A tyrosine on a strand of the target, a DUF424 domain-containing protein from unclassified Diapherotrites, lies where a strand and a helix of a 92-residue minibinder converge. Nothing here has been tested at the bench: the structures and all changes in binding are a model's predictions.

Target sequence: MFYKIHSIQQQKVLAVCDKELSGKILDEEIGFKVKPEFYGTELISEEELKKKIKEVNSANFVGKKCVKIALNKKIVLKENIIKIKDVPHIQIYFIEVLEENK

Starting binder: MPKKRKRKRYIVIVNRIGRKITPIFVYSRDDGDDPEPIPFSSRLTDEILEAFESFLDYLDDISPDLSDQDPQYTFYIIDFLEDLLEPIFRRR

Structure prediction before any mutation:
């Protein structure tokens, strides 16, 4: 799997794609390309990916392998996953809120 | 017994592919535990979805070239979701 962590205004975005998808156009009508500048060109293991997920504010997964890891971590359900020409894709946001005690 | 204040982390899933918006699911998760879905009423779920769809339309108006593969897009989404969800959970 390829990955990249983007930082903007103290938010971290984890972009992950299956290695074989890098640079491919998955859907020409909507113009979905697995951009290497977004998903990265560095390899990550499943073990390291599971650690990185806990360190970010958002995650963007494209591909069967990386999406299966998200399912196994139970951070998504099957009904959350969309398909781009049979390729699974998810966009996840981790929002932290402090609850007040009354 | 007084209860300690708890930090809640919510998992929100949004897909904006070719102007297609998928359902939003909100999960509550304590640190170190597996996430559990939070049941919202169907009315509250619809209100959240409508507010989010209106926000995406707004983004399309002010930044029509902004891709969901641009980190700035993610920042806008997080900022919106924090503003939307905080009053709901503070009042609840």
């Amino acid at each position: 799997m390829f990955y990249k962590i983007h930082s903007i205004q103290q938010q971290k975005v984890l972009a992950v794609c299956d290695k074989e998808l890098s640079g491919k156009i998955l859907d020409e009508e909507i113009g979905f390309k697995v951009k290497p500048e977004f998903y990265g060109t560095e390899l990550i293991s499943e073990e390291e990916l599971k650690k990185k997920i806990k360190e970010v504010n958002s995650a963007n997964f494209v591909g069967k392998k990386c999406v299966k890891i998200a399912l196994n971590k139970k951070i998504v359900l099957k009904e959350n996953i969309i398909k781009i020409k049979d390729v699974p894709h998810i966009q996840i946001y981790f929002i932290e809120v402090l609850e007040e005690n009354k | 017994m007084p209860k300690k204040r708890k930090r809640k982390r919510y998992i929100v899933i949004v897909n904006r592919i070719g102007r297609k918006i998928t359902p939003i699911f909100v999960y509550s998760r304590d640190d170190g535990d597996d996430p559990e879905p939070i049941p919202f009423s169907s009315r509250l779920t619809d209100e959240i979805l409508e507010a989010f769809e209106s926000f995406l339309d707004y983004l399309d108006d002010i930044s029509p070239d902004l891709s969901d593969q641009d980190p700035q897009y993610t920042f806008y989404i997080i900022d919106f979701l924090e503003d939307l969800l905080e009053p709901i959970f503070r009042r609840r």

The binder's first strand pairs with the target backbone around that tyrosine, Tyr93, while its second helix lies across the neighbouring side chains. Every substitution is in the binder, and each design is built on and compared with the best design so far, initially the starting binder.

Problem. In the binder's second helix, Leu81 rests on target Tyr93 and Ile95, and Glu86 grazes Val97. What does L81H+E86W do?

Solution. Predicted binding is much weaker, and the pair is dropped. The model cannot place this binder reliably, so its contacts are unknown. Polar histidine may suit the hydrophobic patch poorly, though the bulky tryptophan could also be responsible.

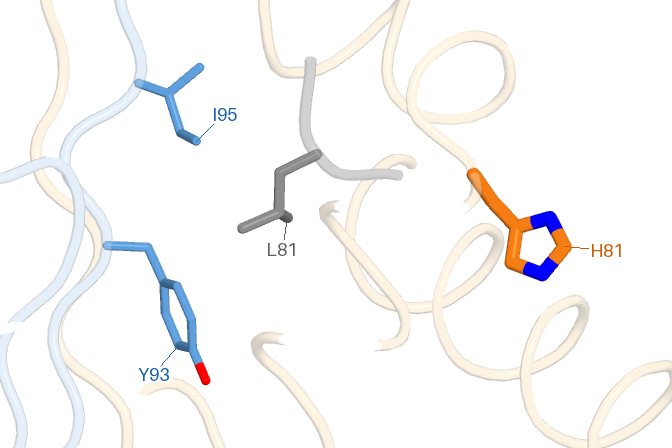
L81H overlaid on the earlier pose by target Tyr93 and Ile95, with the old side chain gray, the new one orange and target residues blue. Throughout, dashed lines are the polar contacts of just the one model drawn; the text goes by what most predictions agree on, which may be fewer bonds.

Problem. Binder strand residue Val14 pairs with target Gln91 and touches Tyr93. Loop residue Gln69 hydrogen-bonds to the target's Lys33 backbone and meets Lys35 and Phe38. How does V14T+Q69D fare?

Solution. It scores about level and is not kept. Thr14 retains Tyr93 but loses the backbone pairing. Asp69 trades its hydrogen bond for a salt bridge to Lys35, which may compensate.

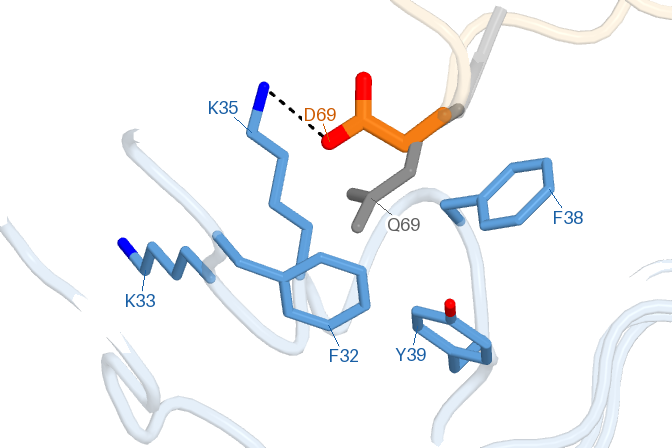
Q69D with target Lys33, Lys35 and Phe38.

Problem. On the binder helix, Phe75 lies against target Gln9 and Gln11, and Leu81 against Tyr93 and Ile95. What follows from F75L+L81K?

Solution. By the model, the design is far less likely to bind, and it is discarded. No dependable pose emerges. A charge on the hydrophobic patch is a plausible cause, but the loss of the aromatic ring is not tested separately.

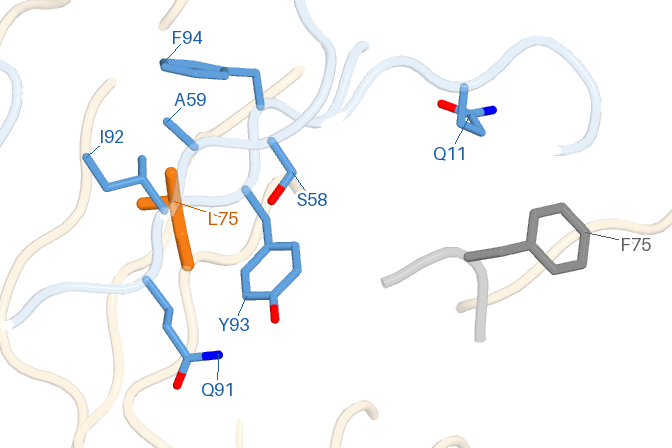
F75L overlaid on the earlier pose, near target Gln11 and Tyr93.

Problem. Binder Lys8 pairs with target Val97 and touches Glu99, Ile78 meets Gln11, Asn57 and Tyr93, and Leu81 covers Tyr93 and Ile95. What about K8F+I78V+L81E?

Solution. This scores far below the starting binder, which stays. Again the pose is uncertain. Histidine, lysine and glutamate at binder position 81 all accompany large setbacks, suggesting a need for a nonpolar side chain, although none is tried alone.

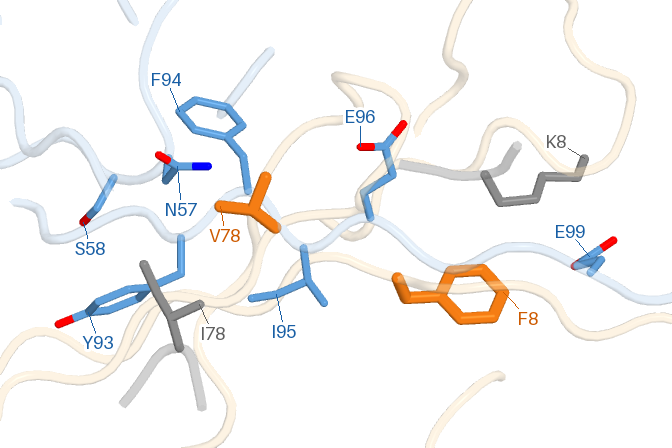
I78V and K8F overlaid on the earlier pose, with target Asn57, Tyr93 and Glu99.

Problem. Binder Val12 pairs with the backbone of target Tyr93, while Gln69 contacts Lys33, Lys35 and Phe38. How does V12Y+Q69L compare?

Solution. Predicted binding is weaker, so neither substitution is retained. Tyr12 keeps the pairing and reaches Ile95. Leu69 touches Phe32 instead of the old partners, perhaps because it offers no polar group to that lysine-bearing loop.

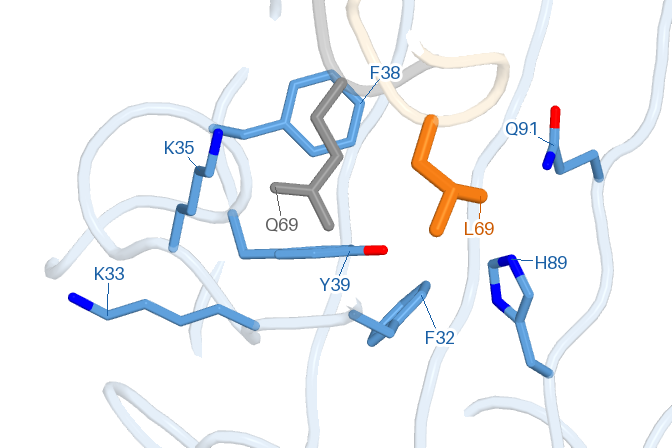
Q69L among target Phe32, Lys33, Lys35 and Phe38.

Problem. Binder loop residue Thr22 skims target Ile82. On the helix, Gln72 skims Ile8 and Leu85 has no lasting partner. What comes of T22L+Q72D+L85F?

Solution. The prediction hardly moves, and the set is left behind. Leu22 now meets Ile82 and Phe85 meets Ile95, while Asp72 remains marginal. Added hydrophobic contact does not guarantee a predicted gain.

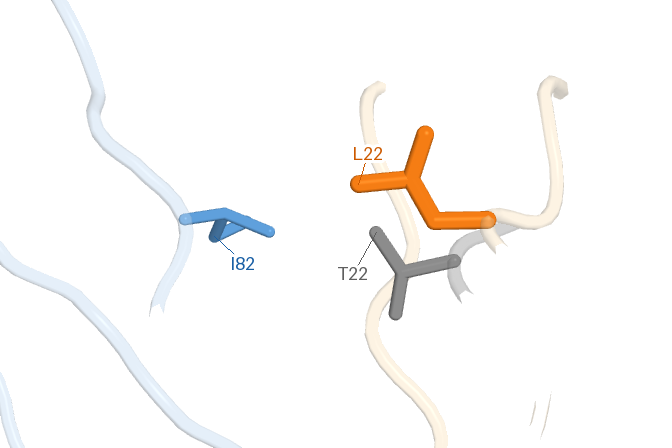
T22L beside target Ile82.

Problem. Tyr27, on the binder's second strand, touches target Leu77 and hydrogen-bonds to Asn80. Val12 pairs with Tyr93, and Gln69 contacts Lys33, Lys35 and Phe38. What does V12I+Y27I+Q69Y bring?

Solution. The model rates it less likely to bind, and it is set aside. Ile12 adds Ile95, but Ile27 loses steady contact, and Tyr69 lies on Phe32 and Phe38 without the Lys33 bond. Lost polar anchoring may explain this, though binder position 12 changes here too, as it does alongside Q69L.

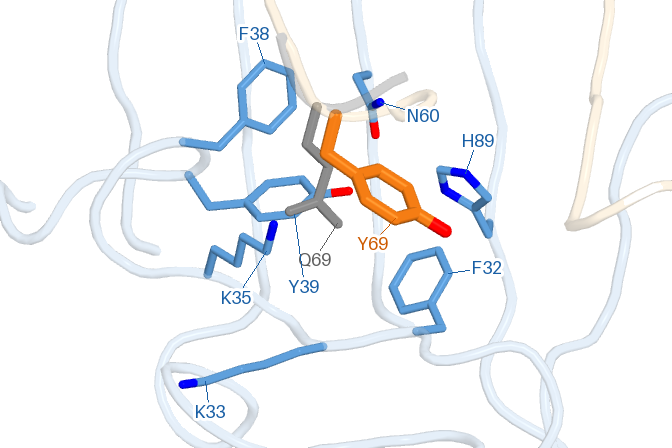
Q69Y with target Phe32, Lys33 and Phe38.

Problem. On the binder's first strand, Arg9 leans on target Phe94 and Arg16 just reaches Gln91. What is the effect of R9Y+R16H?

Solution. Predicted binding is essentially unchanged, and the starting binder remains. Tyr9 contacts Glu96, while His16 hydrogen-bonds to Gln91 and Tyr93. Neither arginine appears essential.

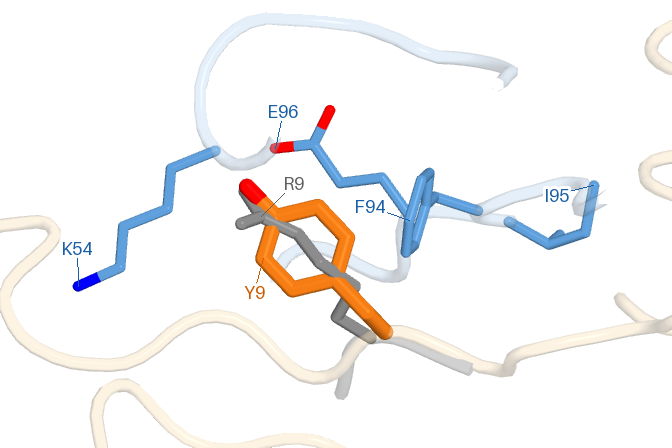
R9Y near target Phe94 and Glu96.

Problem. Binder Lys6 pairs with the backbone of target Glu99, and Arg16 brushes Gln91. How does K6S+R16S do?

Solution. It scores much the same and is not adopted. Ser6 keeps the pairing and hydrogen-bonds to Asn101, and the Ser16 backbone bonds to Gln91. Backbone bonds need no long side chain, which probably explains the tolerance.

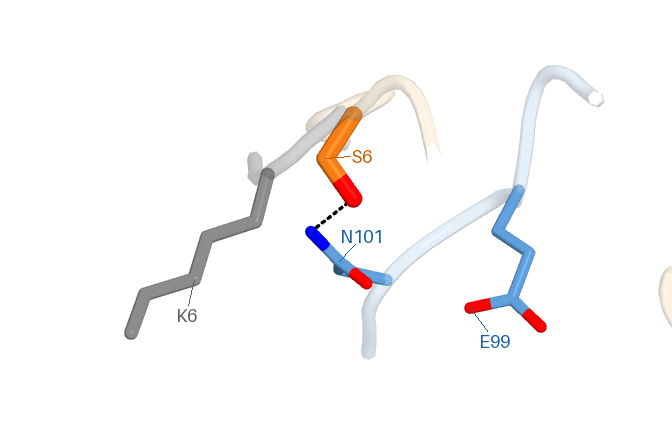
K6S with target Glu99 and Asn101.

Problem. Binder Val14 contacts target Gln91 and Tyr93. Its neighbour Asn15 touches Ile82 and Ile90 and hydrogen-bonds to the Gln91 backbone. What happens with V14F+N15D?

Solution. The design is about as likely to bind, by the model, and goes no further. Phe14 preserves valine's contacts. Asp15, lacking the amide donor, keeps only Ile82; a new hydrogen bond from binder Asp68 to target Gln91 may offset this.

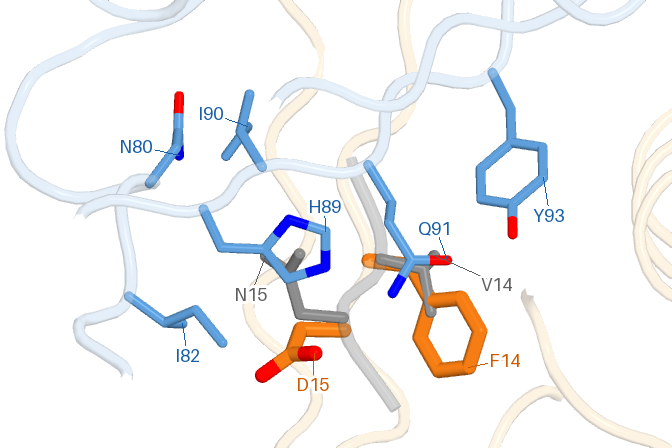
N15D and V14F with target Ile82, Ile90, Gln91 and Tyr93.

Problem. Binder helix residue Gln72 grazes target Ile8, and Phe75 covers Gln9 and Gln11. Where does Q72R+F75M land?

Solution. It lands roughly even in predicted binding and is not kept. Arg72 and Met75 both rest on Ile8, and Met75 retains Gln9. A flexible nonpolar chain can apparently stand in for the ring.

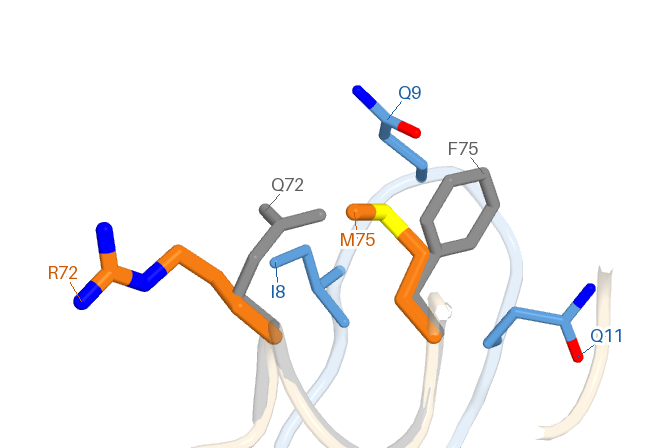
F75M and Q72R against target Ile8, Gln9 and Gln11.

Problem. Arg5, at the start of the binder's first strand, skims target Glu99 and Asn101. Helix residue Arg90 lies against Glu100. What does R5L+R90N change?

Solution. Predicted binding is stronger, making this the best design so far, and both substitutions carry forward. Leu5 rests on Glu100, Asn90 hydrogen-bonds to the Leu98 backbone, and binder Lys3 gains a salt bridge to Glu100. The shorter side chains may let the target's tail settle closer, but their shares cannot be separated.

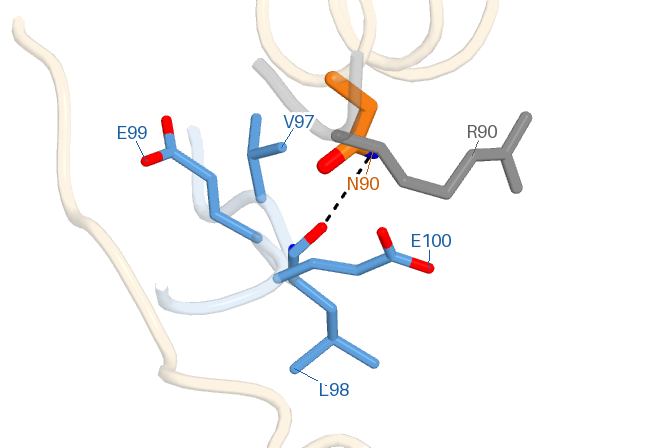
R90N beside target Leu98, Glu99 and Glu100.

Problem. In this binder, strand residue Ile17 sits on target Ile30 and Ile82, and loop residue Asp68 hydrogen-bonds to Gln91. How does I17S+D68N fare?

Solution. It scores below the best design so far and is dropped. Asn68 bonds to Asn60, His89 and Gln91, but Ser17 scarcely reaches the isoleucines, and binder Tyr27 loses Asn80. The extra hydrogen bonds probably cannot repay the lost hydrophobic fit.

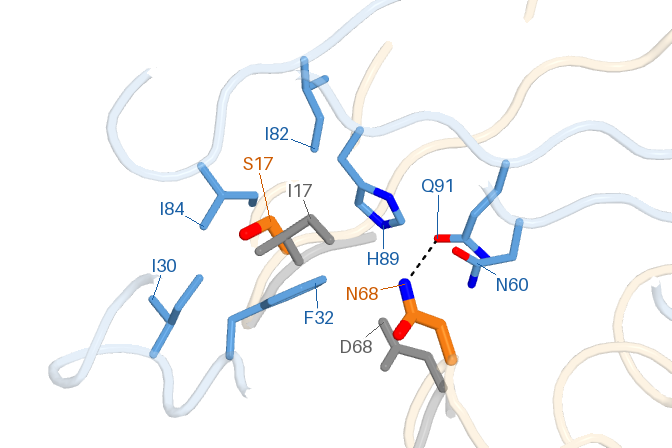
D68N and I17S with target Ile30, Ile82, His89 and Gln91.

Problem. Binder Asn15 bonds to the backbone of target Asn80 and Gln91, Ile17 meets Ile30 and Ile82, and loop residue Asp34 forms a salt bridge with Lys74. What results from N15D+I17M+D34Y?

Solution. Binding is predicted to be weaker, and all three are abandoned. Asp15 loses its hydrogen bonds, Met17 keeps only Ile30, and Tyr34 finds no stable partner. Since N15D is tolerated earlier, suspicion falls more on the other two, or on the combination.

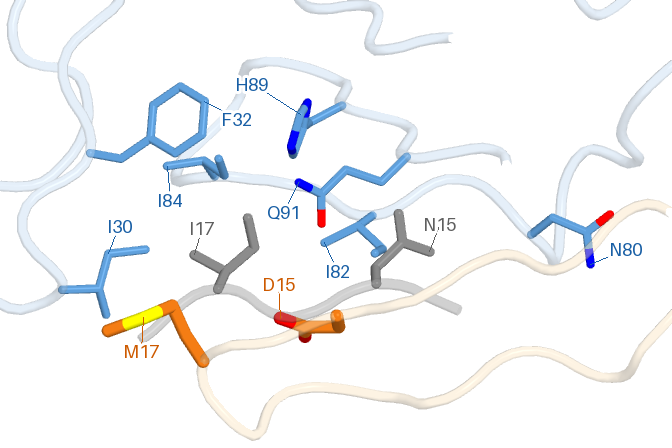
I17M and N15D with target Ile30, Asn80, Ile82 and Gln91.

Problem. On the binder helix, Gln72 brushes target Ile8, and Ile78 touches Gln11 and Asn57. What does Q72Y+I78L do?

Solution. The model sees little difference, so the best design so far stands. Tyr72 rests on Ile8, and Leu78 adds Ser58 and Tyr93. Leucine, similar in size and character, seems an adequate replacement for isoleucine here.

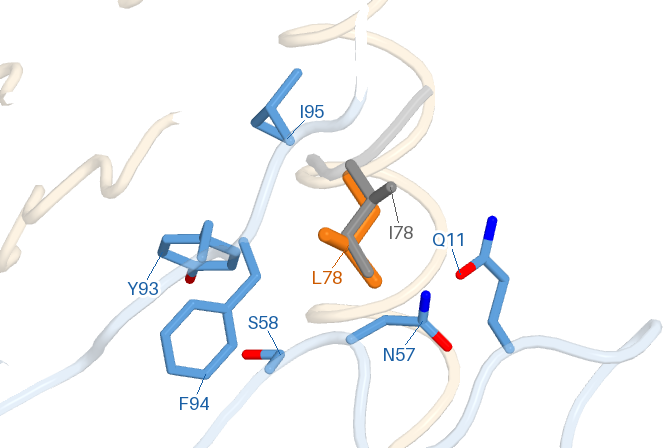
I78L among target Gln11, Asn57, Ser58 and Tyr93.

Problem. Binder Gln72 lightly touches target Ile8, while Thr74, on the same helix, meets Val13 and Tyr93. How does Q72L+T74N compare?

Solution. It scores about equal and is not retained. Leu72 contacts Ile8, and Asn74 keeps Val13 but loses Tyr93. Acidic, basic, aromatic and aliphatic residues at binder position 72 all appear in neutral designs, suggesting a permissive spot.

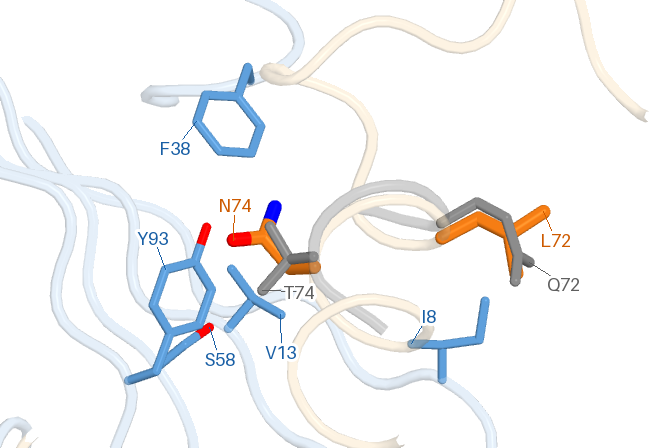
T74N and Q72L with target Ile8, Val13 and Tyr93.

Problem. Binder Arg9 now forms a salt bridge with target Glu96, Asp68 hydrogen-bonds to Gln91, and helix residue Ile77 rests on Tyr93. What comes of R9N+D68M+I77V?

Solution. By the model, this is far more likely to bind, and it becomes the best design so far. Val77 stays on Tyr93, Asn9 only grazes Ile95 and Glu96, and Met68 only grazes His89 and Gln91. These contacts do not explain the gain, and no single substitution can be credited.

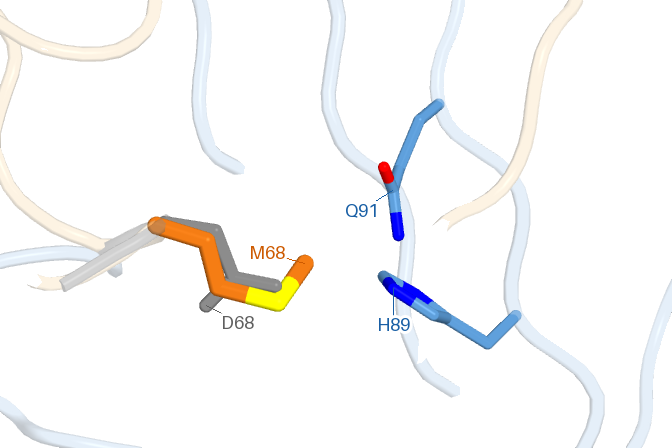
D68M near target His89 and Gln91.

Problem. On the binder's first strand, Leu5 rests on target Glu100, and Ile13 nestles among Val76, Asn80, Ile90 and Ile92. What does L5Q+I13W bring?

Solution. Predicted binding is much weaker, and the pair is discarded. Gln5 touches Leu98 and Glu100. Trp13 bonds to the Ile75 backbone but loses Ile90, while binder Ile11 loses Ile75 and Asn15 loses its bond to Asn80. The large ring probably crowds the pocket, though L5Q may contribute.

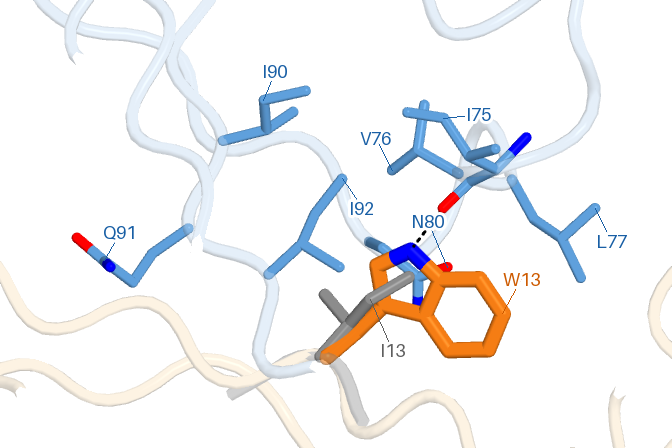
I13W among target Ile75, Val76, Asn80, Ile90 and Ile92.

The best design overall carries R5L+R9N+D68M+I77V+R90N. It scores far above the starting binder, with a confidently predicted interface.

Final binder: MPKKLKRKNYIVIVNRIGRKITPIFVYSRDDGDDPEPIPFSSRLTDEILEAFESFLDYLDDISPDLSMQDPQYTFYVIDFLEDLLEPIFNRR

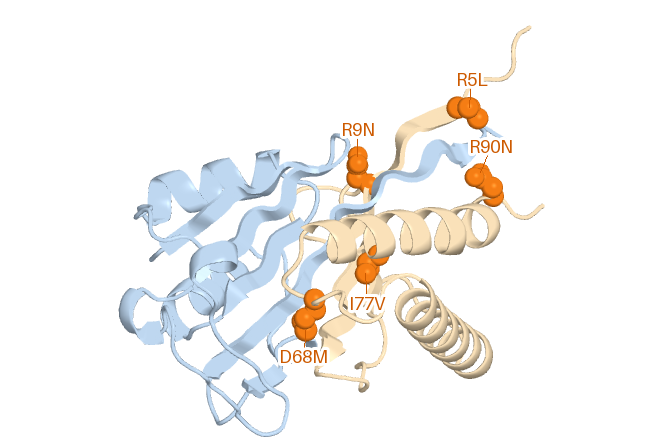
The whole final complex, target pale blue and binder pale orange, with side chains that differ from the start as orange spheres.

The predictions favor a binder strand that pairs with the target backbone from Tyr93 to Asn101, backed by a helix with nonpolar side chains, notably Val77 and Leu81, over target Tyr93 and Ile95. They favor branched aliphatic residues at binder positions 13 and 17, facing target Ile92 and Ile82 respectively. Around this core, the favored polar contacts are binder Tyr27 with target Asn80, Asp34 with Lys74, and Gln69 or an aspartate with the Lys33–Lys35 loop. Binder Leu5 and Asn90 together suit the target's tail, and Asn9, Met68 and Val77 are best kept as a set. Binder position 72 is open to variation.

The model disfavors designs with polar or charged residues at binder position 81, a bulky ring at 13, serine or methionine at 17, or leucine or tyrosine at 69. Each of these lessons is an inference from combined substitutions.